Researcher: The target is a Uma2 family endonuclease from Streptomyces: MSLPIHESLPPADEPAVTDMLDVYESTETPEGWRSEIIEGEIVLVPPPSGDLEDILDYLRTELRTVIPRSWGLSSNSGLILPSLSKVPVPDLLVTDARLRDVSYAPKGGVNWAVRLEHVELVVEVTSGNAATDRDVKRVAYGKAGIPRYLLVDRQKHEVTLFTEPHELGYGHPQRVPYGESLTIDFEAVGTVTIDTADFPK

The starting minibinder is: MRRRKLRGITIKEAVNAAIRLGIEYLRENDDDDDDDELPEIYLGFGPLRDDSPPPLRKLPPGVFVVIRFDDEGAVEITVYYNR

Backbone model:
């Protein structure tokens, strides 16, 4: 690739984008934790609380009632986004093929990523930094062309499904407060309804 | 706040040392959590200049770990807790 590089070198104390991918591949993340790269920073995400685990378990169960066994559902896979400064590890990923067929180890390391063109849904459940999920990740997932982004915002007690991806994020948000249901349409595969009435507050 | 200085290590070794220090610091300084929800830890690289505190009102809560290099090849790791 020939970037039109007419600017000065990066600051001496900041690794190049390629170096950040190398760092991601070699990060020794403690058991139960996950590591992401967001805006050039490494973000260590702690093991989920019981409240987060209950939401994720519910979502997995409901999604599996609709997505076929030939599709994948993952909670430990990274996405290498086109800007190359972002490697999120979403709370859940749905893929249109089995994970073994769409996963790879960037640079042959130990951290797995999923081929972006196979991603059908990304789910984030907010924890300590909801602003990243609401803004940075939403724009990044939409710019990457991911068809569906489901955000469970535990601080606002609402769930939003973003669709119609484009350069600035998503063109269509469908938002419901806790207590109401939200429907995710996987077109020919089917439709799942997410009942938020029992989500922990 | 905690600070540690290390010499003769690679960038990858510095990152992994920073991860361990950030988690250790969090465990020592997490004084209250009704439901054991731990905050995130943010690791970034700082410039080779004076340590000015970052403008912090816009940072999320959590542990921040700044990795800095000096001109002599030493690595300084500084850990903050933004509550």
């Amino acid at each position: 690739m020939s970037l039109p590089i007419h600017e000065s070198l990066p600051p001496a104390d900041e690794p190049a984008v390629t170096d950040m991918l190398d760092v991601y591949e070699s990060t020794e993340t403690p058991e139960g934790w996950r590591s992401e790269i967001i805006e050039g920073e490494i973000v260590l995400v702690p093991p989920p609380s019981g409240d987060l685990e209950d939401i994720l378990d519910y979502l997995r169960t409901e999604l599996r009632t609709v997505i076929p066994r030939s599709w994948g559902l993952s909670s430990n896979s990274g996405l290498i986004l086109p800007s190359l400064s972002k490697v999120p590890v979403p709370d859940l990923l749905v893929t249109d093929a089995r994970l073994r067929d769409v996963s790879y180890a960037p640079k042959g390391g130990v951290n797995w990523a999923v081929r972006l063109e196979h991603v059908e849904l990304v789910v984030e459940v907010t924890s300590g930094n909801a602003a990243t999920d609401r803004d940075v990740k939403r724009v990044a997932y939409g710019k990457a062309g991911i068809p569906r982004y489901l955000l469970v915002d535990r601080q606002k007690h609402e769930v939003t499904l973003f669709t119609e991806p484009h350069e600035l994020g998503y063109g269509h948000p469908q938002r419901v407060p806790y207590g109401e249901s939200l429907t995710i349409d996987f077109e020919a595969v089917g439709t799942v309804t997410i009942d938020t009435a029992d989500f922990p507050k | 706040m905690r600070r540690r200085k290390l010499r003769g290590i690679t960038i990858k070794e510095a990152v992994n040392a920073a991860i361990r220090l950030g988690i250790e610091y969090l465990r020592e300084n997490d004084d209250d959590d009704d439901d054991d929800e731990l905050p995130e830890i943010y690791l970034g690289f700082g410039p080779l200049r004076d340590d000015s505190p970052p403008p912090l009102r816009k940072l999320p809560p959590g542990v921040f770990v700044v990795i800095r290099f000096d001109d002599e090849g030493a690595v300084e790791i500084t850990v903050y807790y933004n509550r």

Modeller: All the structures and binding effects here are predicted, not measured.

Researcher: The first round makes I41K and L43W in the binder's second strand. Ile41 packs on target Trp33 and Leu44, Leu43 packs on target Ile42, and they form backbone hydrogen bonds with target Leu44 and Ile42 respectively. Would this variant be predicted to bind less well than the starting baseline?

Modeller: Yes, far less well, and no reliable complex emerges. A charge among hydrophobic groups and a bulky indole could each disrupt the pairing of binder and target strands.

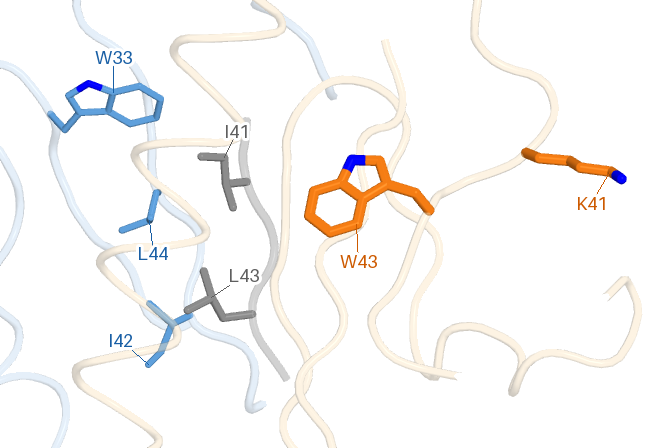
I41K and L43W, overlaid on the baseline pose by target Trp33, Ile42 and Leu44, with old side chains gray, new ones orange and target residues blue. In every panel, a dashed line is a polar contact in that particular model; the description keeps to bonds found in a majority of the models.

Researcher: V15F and I19R are in the binder's first helix, where Val15 touches target Val23, and Ile19 touches target Thr27, Pro30 and Leu44. Do they make a better binder in the predictions?

Modeller: No, a much worse one, with no dependable placement on the target. Phenylalanine may crowd the helix, and arginine brings charge to a mostly nonpolar patch.

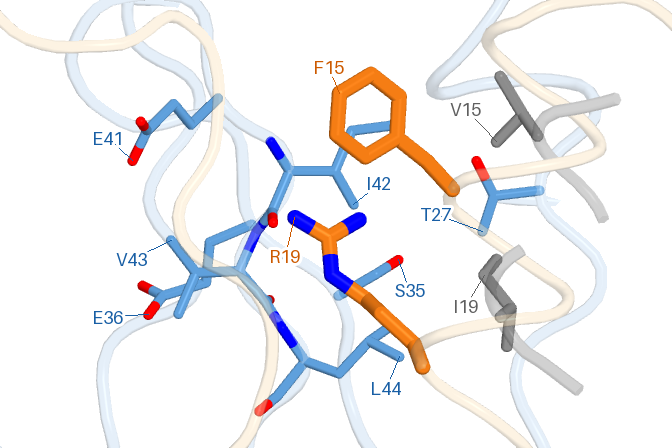
V15F and I19R, overlaid on the baseline pose near target Thr27, Ile42 and Leu44.

Researcher: I41F replaces the isoleucine against target Trp33 and Leu44, while F69Y changes a third-strand residue without steady target contact. Can you tell me whether predicted binding weakens?

Modeller: It weakens greatly. Yet Phe41 keeps the old contacts, and Tyr69 reaches target Leu9 and Ala12 and hydrogen-bonds to the target's Pro10 backbone. The contacts don't explain the loss.

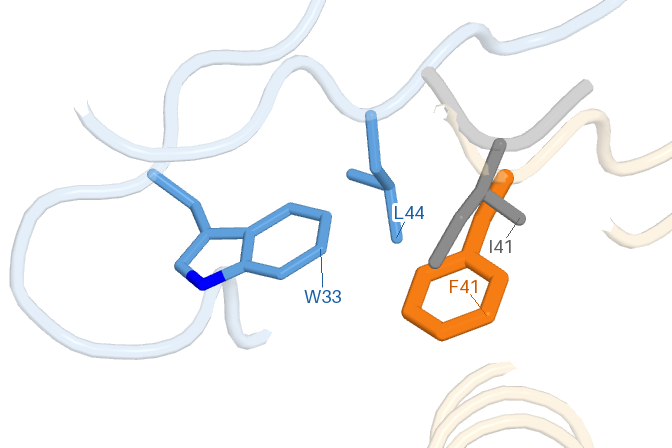
I41F beside target Trp33 and Leu44.

Researcher: I11L changes a first-helix residue with no lasting contact. E40Y changes a loop glutamate that touches target Val43 and hydrogen-bonds to target Ser127. Would you expect poorer binding than the baseline's?

Modeller: No, it is predicted to bind better, and both edits enter the baseline. Leu11 reaches target Val23. Tyr40 retains the glutamate's contacts and adds packing on target Val45, Pro46, Gly128 and Asn129. Binder Glu37 also no longer sits near the like-charged target Asp51. Broader packing plausibly helps, though neither edit can be credited alone.

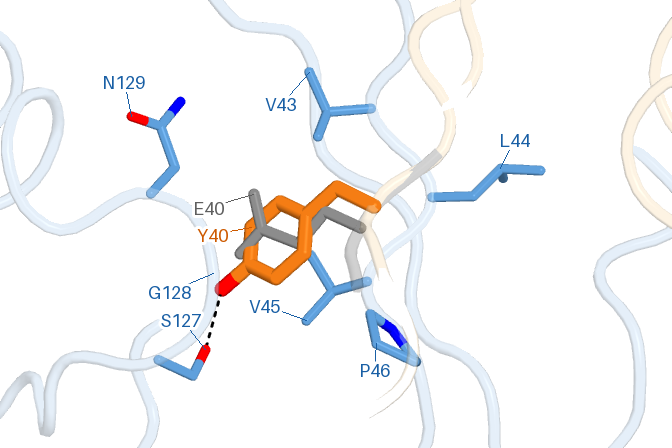
E40Y among target Val43, Val45, Pro46, Ser127, Gly128 and Asn129.

Researcher: Y40S replaces that broadly packed tyrosine. Y42M replaces a strand tyrosine that rests on target Val43 and hydrogen-bonds to target Asn129. Does the pair improve modelled binding?

Modeller: No, it is far worse. The binder shifts, Ser40 only grazes the target, and Met42 keeps target Val43 but lacks the hydrogen bond. Losing two rings and their polar contacts probably outweighs a new contact between binder Leu59 and target Leu3.

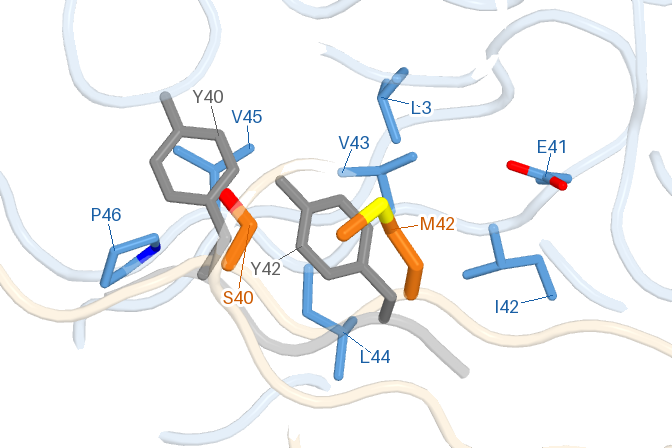
Y40S and Y42M near target Val43, Val45 and Pro46.

Researcher: Now I41F, at the site against target Trp33 and Leu44, comes with F69H, where the phenylalanine has no steady partner. I wonder whether this is a weaker binder in the model.

Modeller: Yes, weaker. The pose moves, Phe41 holds target Leu44 but loses Trp33, and His69 finds no regular contact. Both I41F variants fall behind, suggesting that the ring fits less well than isoleucine, but both also alter binder position 69.

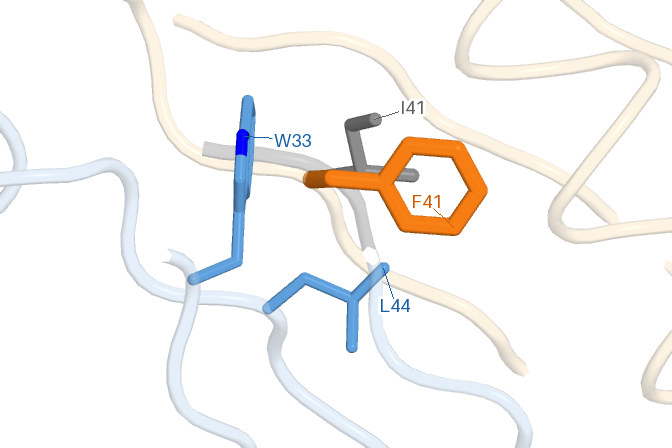
I41F with target Trp33 and Leu44.

Researcher: Next come N16Q and Y40P. Asn16, in the first helix, hydrogen-bonds to the backbone of target Ser26 and Glu28 and packs on Thr27 and Glu28. Tyr40 spans the target's Val43 to Asn129 patch. Would the variant be expected to bind less well?

Modeller: Yes, less well. In a shifted pose, Gln16 only packs on target Glu28, and Pro40 makes glancing contacts. Glutamine may be too long for asparagine's hydrogen bonds, and proline offers neither tyrosine's reach nor its hydroxyl.

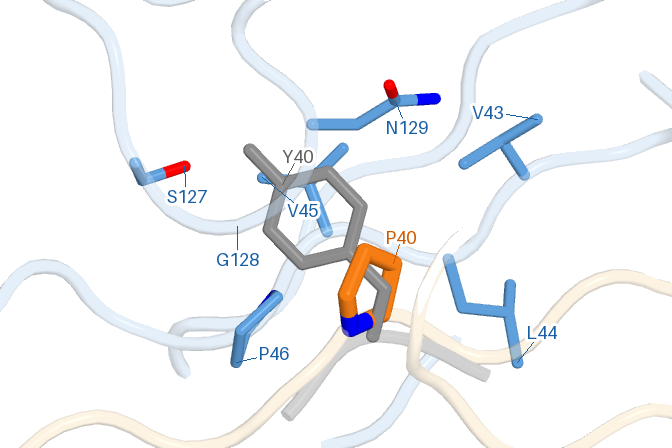
Y40P near target Val43, Leu44, Pro46 and Ser127.

Researcher: D50E and D71A change binder loop aspartates, neither in steady contact with the target. Do they make a better predicted binder?

Modeller: No, it's about the same, so the baseline stays. The pose shifts, but neither replacement engages the target, which probably explains the tolerance.

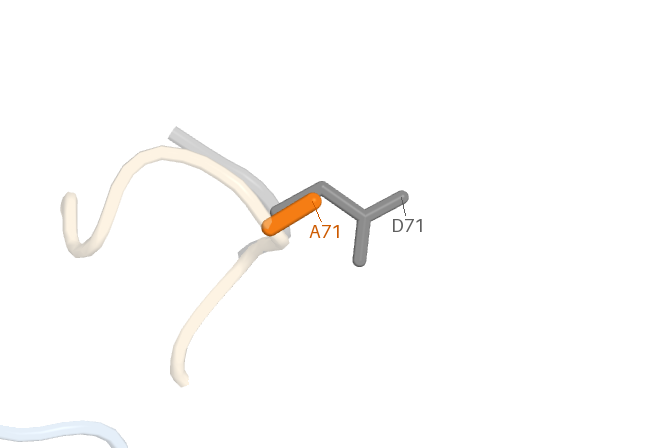
D71A, with the old binder overlaid on the new pose and no target residue near enough to draw.

Researcher: I41E changes the residue on target Trp33 and Leu44, and R68D a third-strand arginine with no persistent contact. Could you say whether computed binding gets weaker?

Modeller: Much weaker, with no credible bound arrangement. Burying a carboxylate against those hydrophobic residues is probably costly, as lysine may have been, although the charge reversal at binder position 68 could contribute.

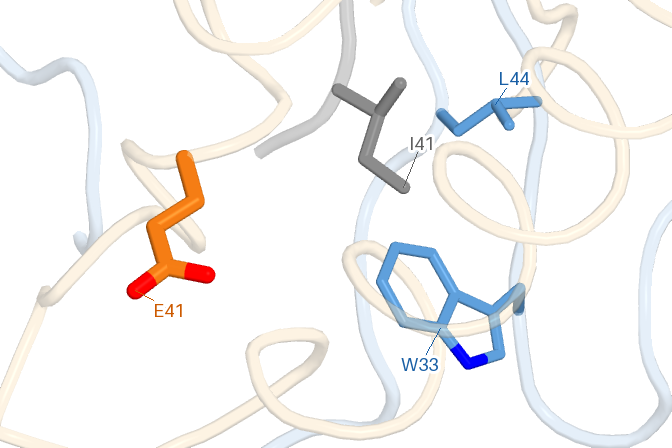
I41E, overlaid on the baseline pose beside target Trp33 and Leu44.

Researcher: Take V15M and I19N. In this baseline, Val15 meets target Val23, and Ile19 meets target Thr27 and Leu44. Would predicted binding fall?

Modeller: Yes, sharply, and the model cannot place the binder with confidence. Asparagine, like arginine earlier, puts a polar group where isoleucine supplied hydrophobic packing. That is a likely cause, but binder position 15 changes both times.

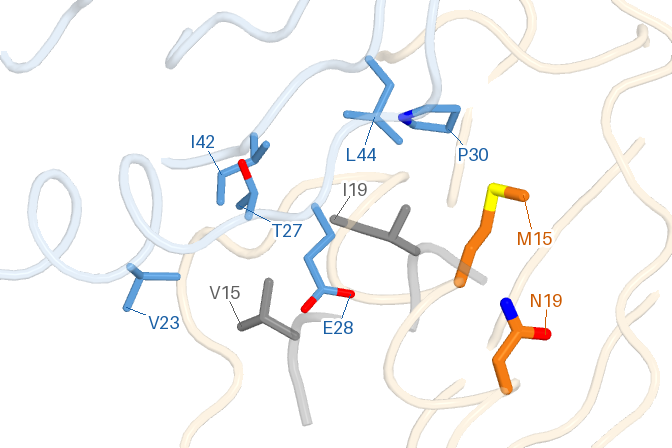
V15M and I19N, overlaid on the baseline pose near target Val23, Thr27 and Leu44.

Researcher: This round pairs V15M, facing target Val23, with L43M, where leucine packs on target Ile42 and bonds to its backbone. Is this a better binder by prediction?

Modeller: No, a worse one. Met15 still touches target Val23, while Met43 keeps the backbone bond but loses the packing. The pose shifts, and binder Asn16 loses its hold on target Ser26 and Thr27. Flexible methionines may seat less snugly than branched side chains. The milder loss also suggests that V15M alone doesn't account for the previous round.

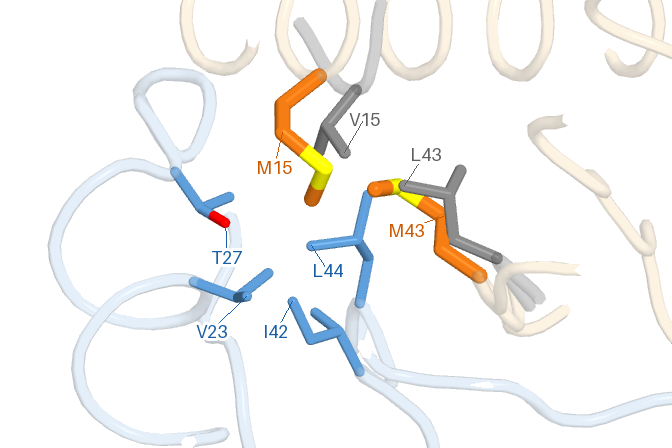
V15M and L43M near target Val23, Thr27, Ile42 and Leu44.

Researcher: V15A shortens the valine on target Val23, and L38E replaces a loop leucine on target Pro46. Might these weaken modelled binding?

Modeller: Yes, they do. The binder moves, and Ala15 scarcely reaches target Val23. Glu38 still packs on target Pro46, and binder Lys12 gains target Asp22. Thinner helix packing or the charge beside a proline could be responsible.

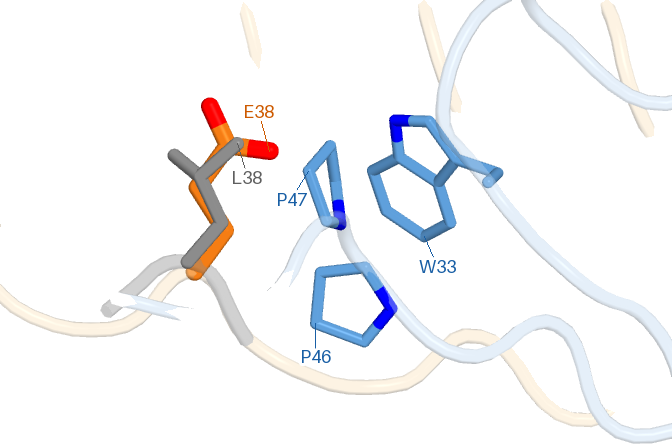
L38E near target Trp33, Pro46 and Pro47.

Researcher: I23V trims a first-helix residue lying on target Pro30 and Trp33. G46R replaces a second-strand glycine without steady contact. Would this variant be predicted to bind less well?

Modeller: No, better, and both edits join the baseline. Val23 of the binder only brushes target Pro30, and Arg46 has no stable partner, so their own contacts don't explain it. The pose shifts and binder Leu43 gains packing on target Leu44. The strand may sit better, but the two edits' roles can't be separated.

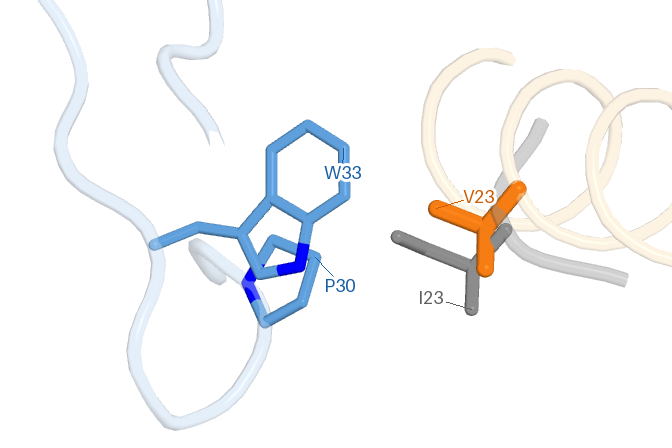
I23V beside target Pro30 and Trp33.

Researcher: Y40H changes the tyrosine covering target Val43, Val45, Pro46, Gly128 and Asn129 and bonding to Ser127. F69M changes a phenylalanine that now touches target Pro10. Does predicted binding improve?

Modeller: No, it's much the same, and neither edit is kept. His40 retains target Val43, Val45, Pro46 and the Ser127 hydrogen bond, while Met69 has no steady contact. A smaller polar aromatic ring seems sufficient, and the lost contacts appear dispensable.

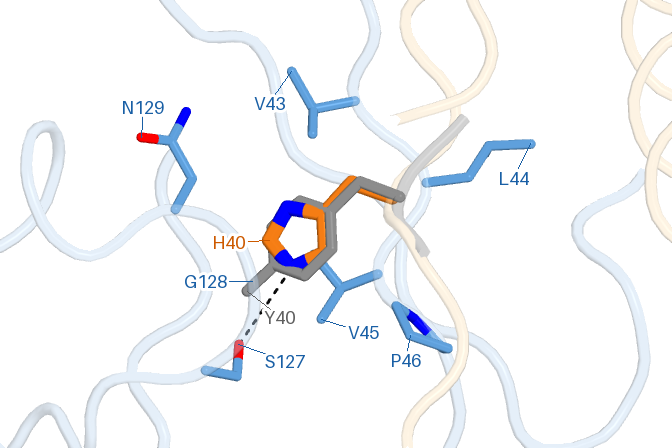
Y40H among target Val43, Val45, Pro46 and Ser127.

Researcher: Here N16Q comes with Y40D. Asn16 bonds to the backbone of target Ser26 and Glu28, and Tyr40 has its broad packing and bond to target Ser127. Can you tell me if the modelled binder is weaker?

Modeller: Yes, weaker. Gln16 keeps target Glu28 but loses Ser26 and Thr27, and Asp40 touches only target Val43. Binder Ile19 also loses target Thr27, though binder Phe45 gains target Ile42. A short acid probably can't replace the ring, but glutamine may share the blame.

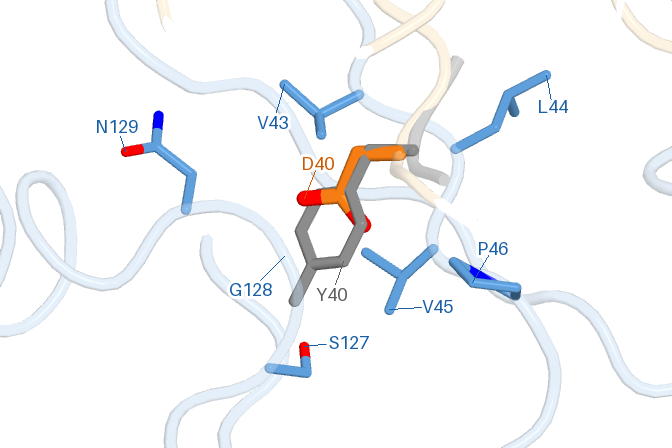
Y40D near target Val43, Val45, Pro46 and Ser127.

Researcher: L43Q and F45A are both in the second strand. Leu43 packs on target Ile42 and Leu44 and bonds to the Ile42 backbone, and Phe45 packs on target Leu9 and Met20. Would you expect it to bind less well?

Modeller: Yes, far less well, with no trustworthy pose predicted. Making one side chain polar and truncating the other probably removes the hydrophobic support for strand pairing.

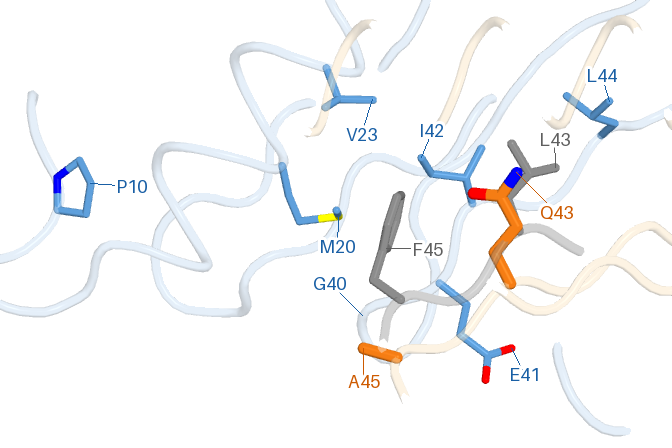
L43Q and F45A, overlaid on the baseline pose near target Met20, Ile42 and Leu44.

Researcher: Which design comes out best overall?

Modeller: The one carrying I11L, E40Y, I23V and G46R. It is predicted to bind better than the start, through a confidently modelled interface. Its sequence is: MRRRKLRGITLKEAVNAAIRLGVEYLRENDDDDDDDELPYIYLGFRPLRDDSPPPLRKLPPGVFVVIRFDDEGAVEITVYYNR

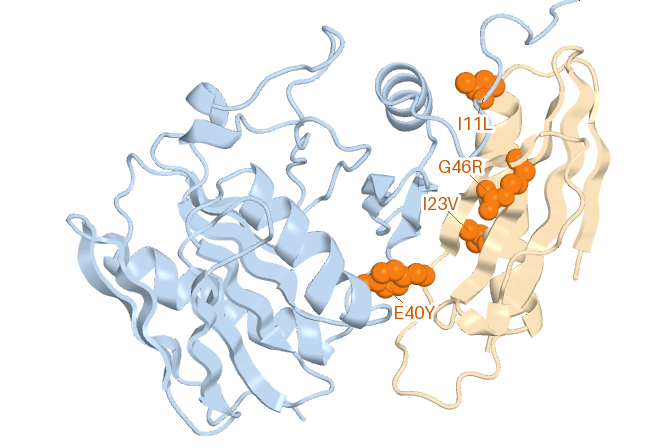
The whole final complex, with the target pale blue, the binder pale orange and side chains differing from the start as orange spheres.

Researcher: What does this target want from a binder?

Modeller: The predictions favor a strand paired with the backbone of target Ile42 and Leu44, supported by hydrophobic binder residues Ile41, Leu43 and Phe45. Beside it, they favor tyrosine or histidine at binder position 40, covering target Val43, Val45 and Pro46 and bonding to Ser127, with binder Tyr42 bonding to target Asn129.

On the binder's helix, they favor Leu11 and Val15 against target Val23, a hydrophobic Ile19 against target Thr27 and Leu44, and a short Asn16 bonding to the backbone of target Ser26 and Glu28.

Since edits come in pairs, these individual preferences are inferences. They argue against charged or polar side chains at binder positions 19, 41 and 43, bulky rings at 15, 41 and 43, and small residues at 15, 40 and 45.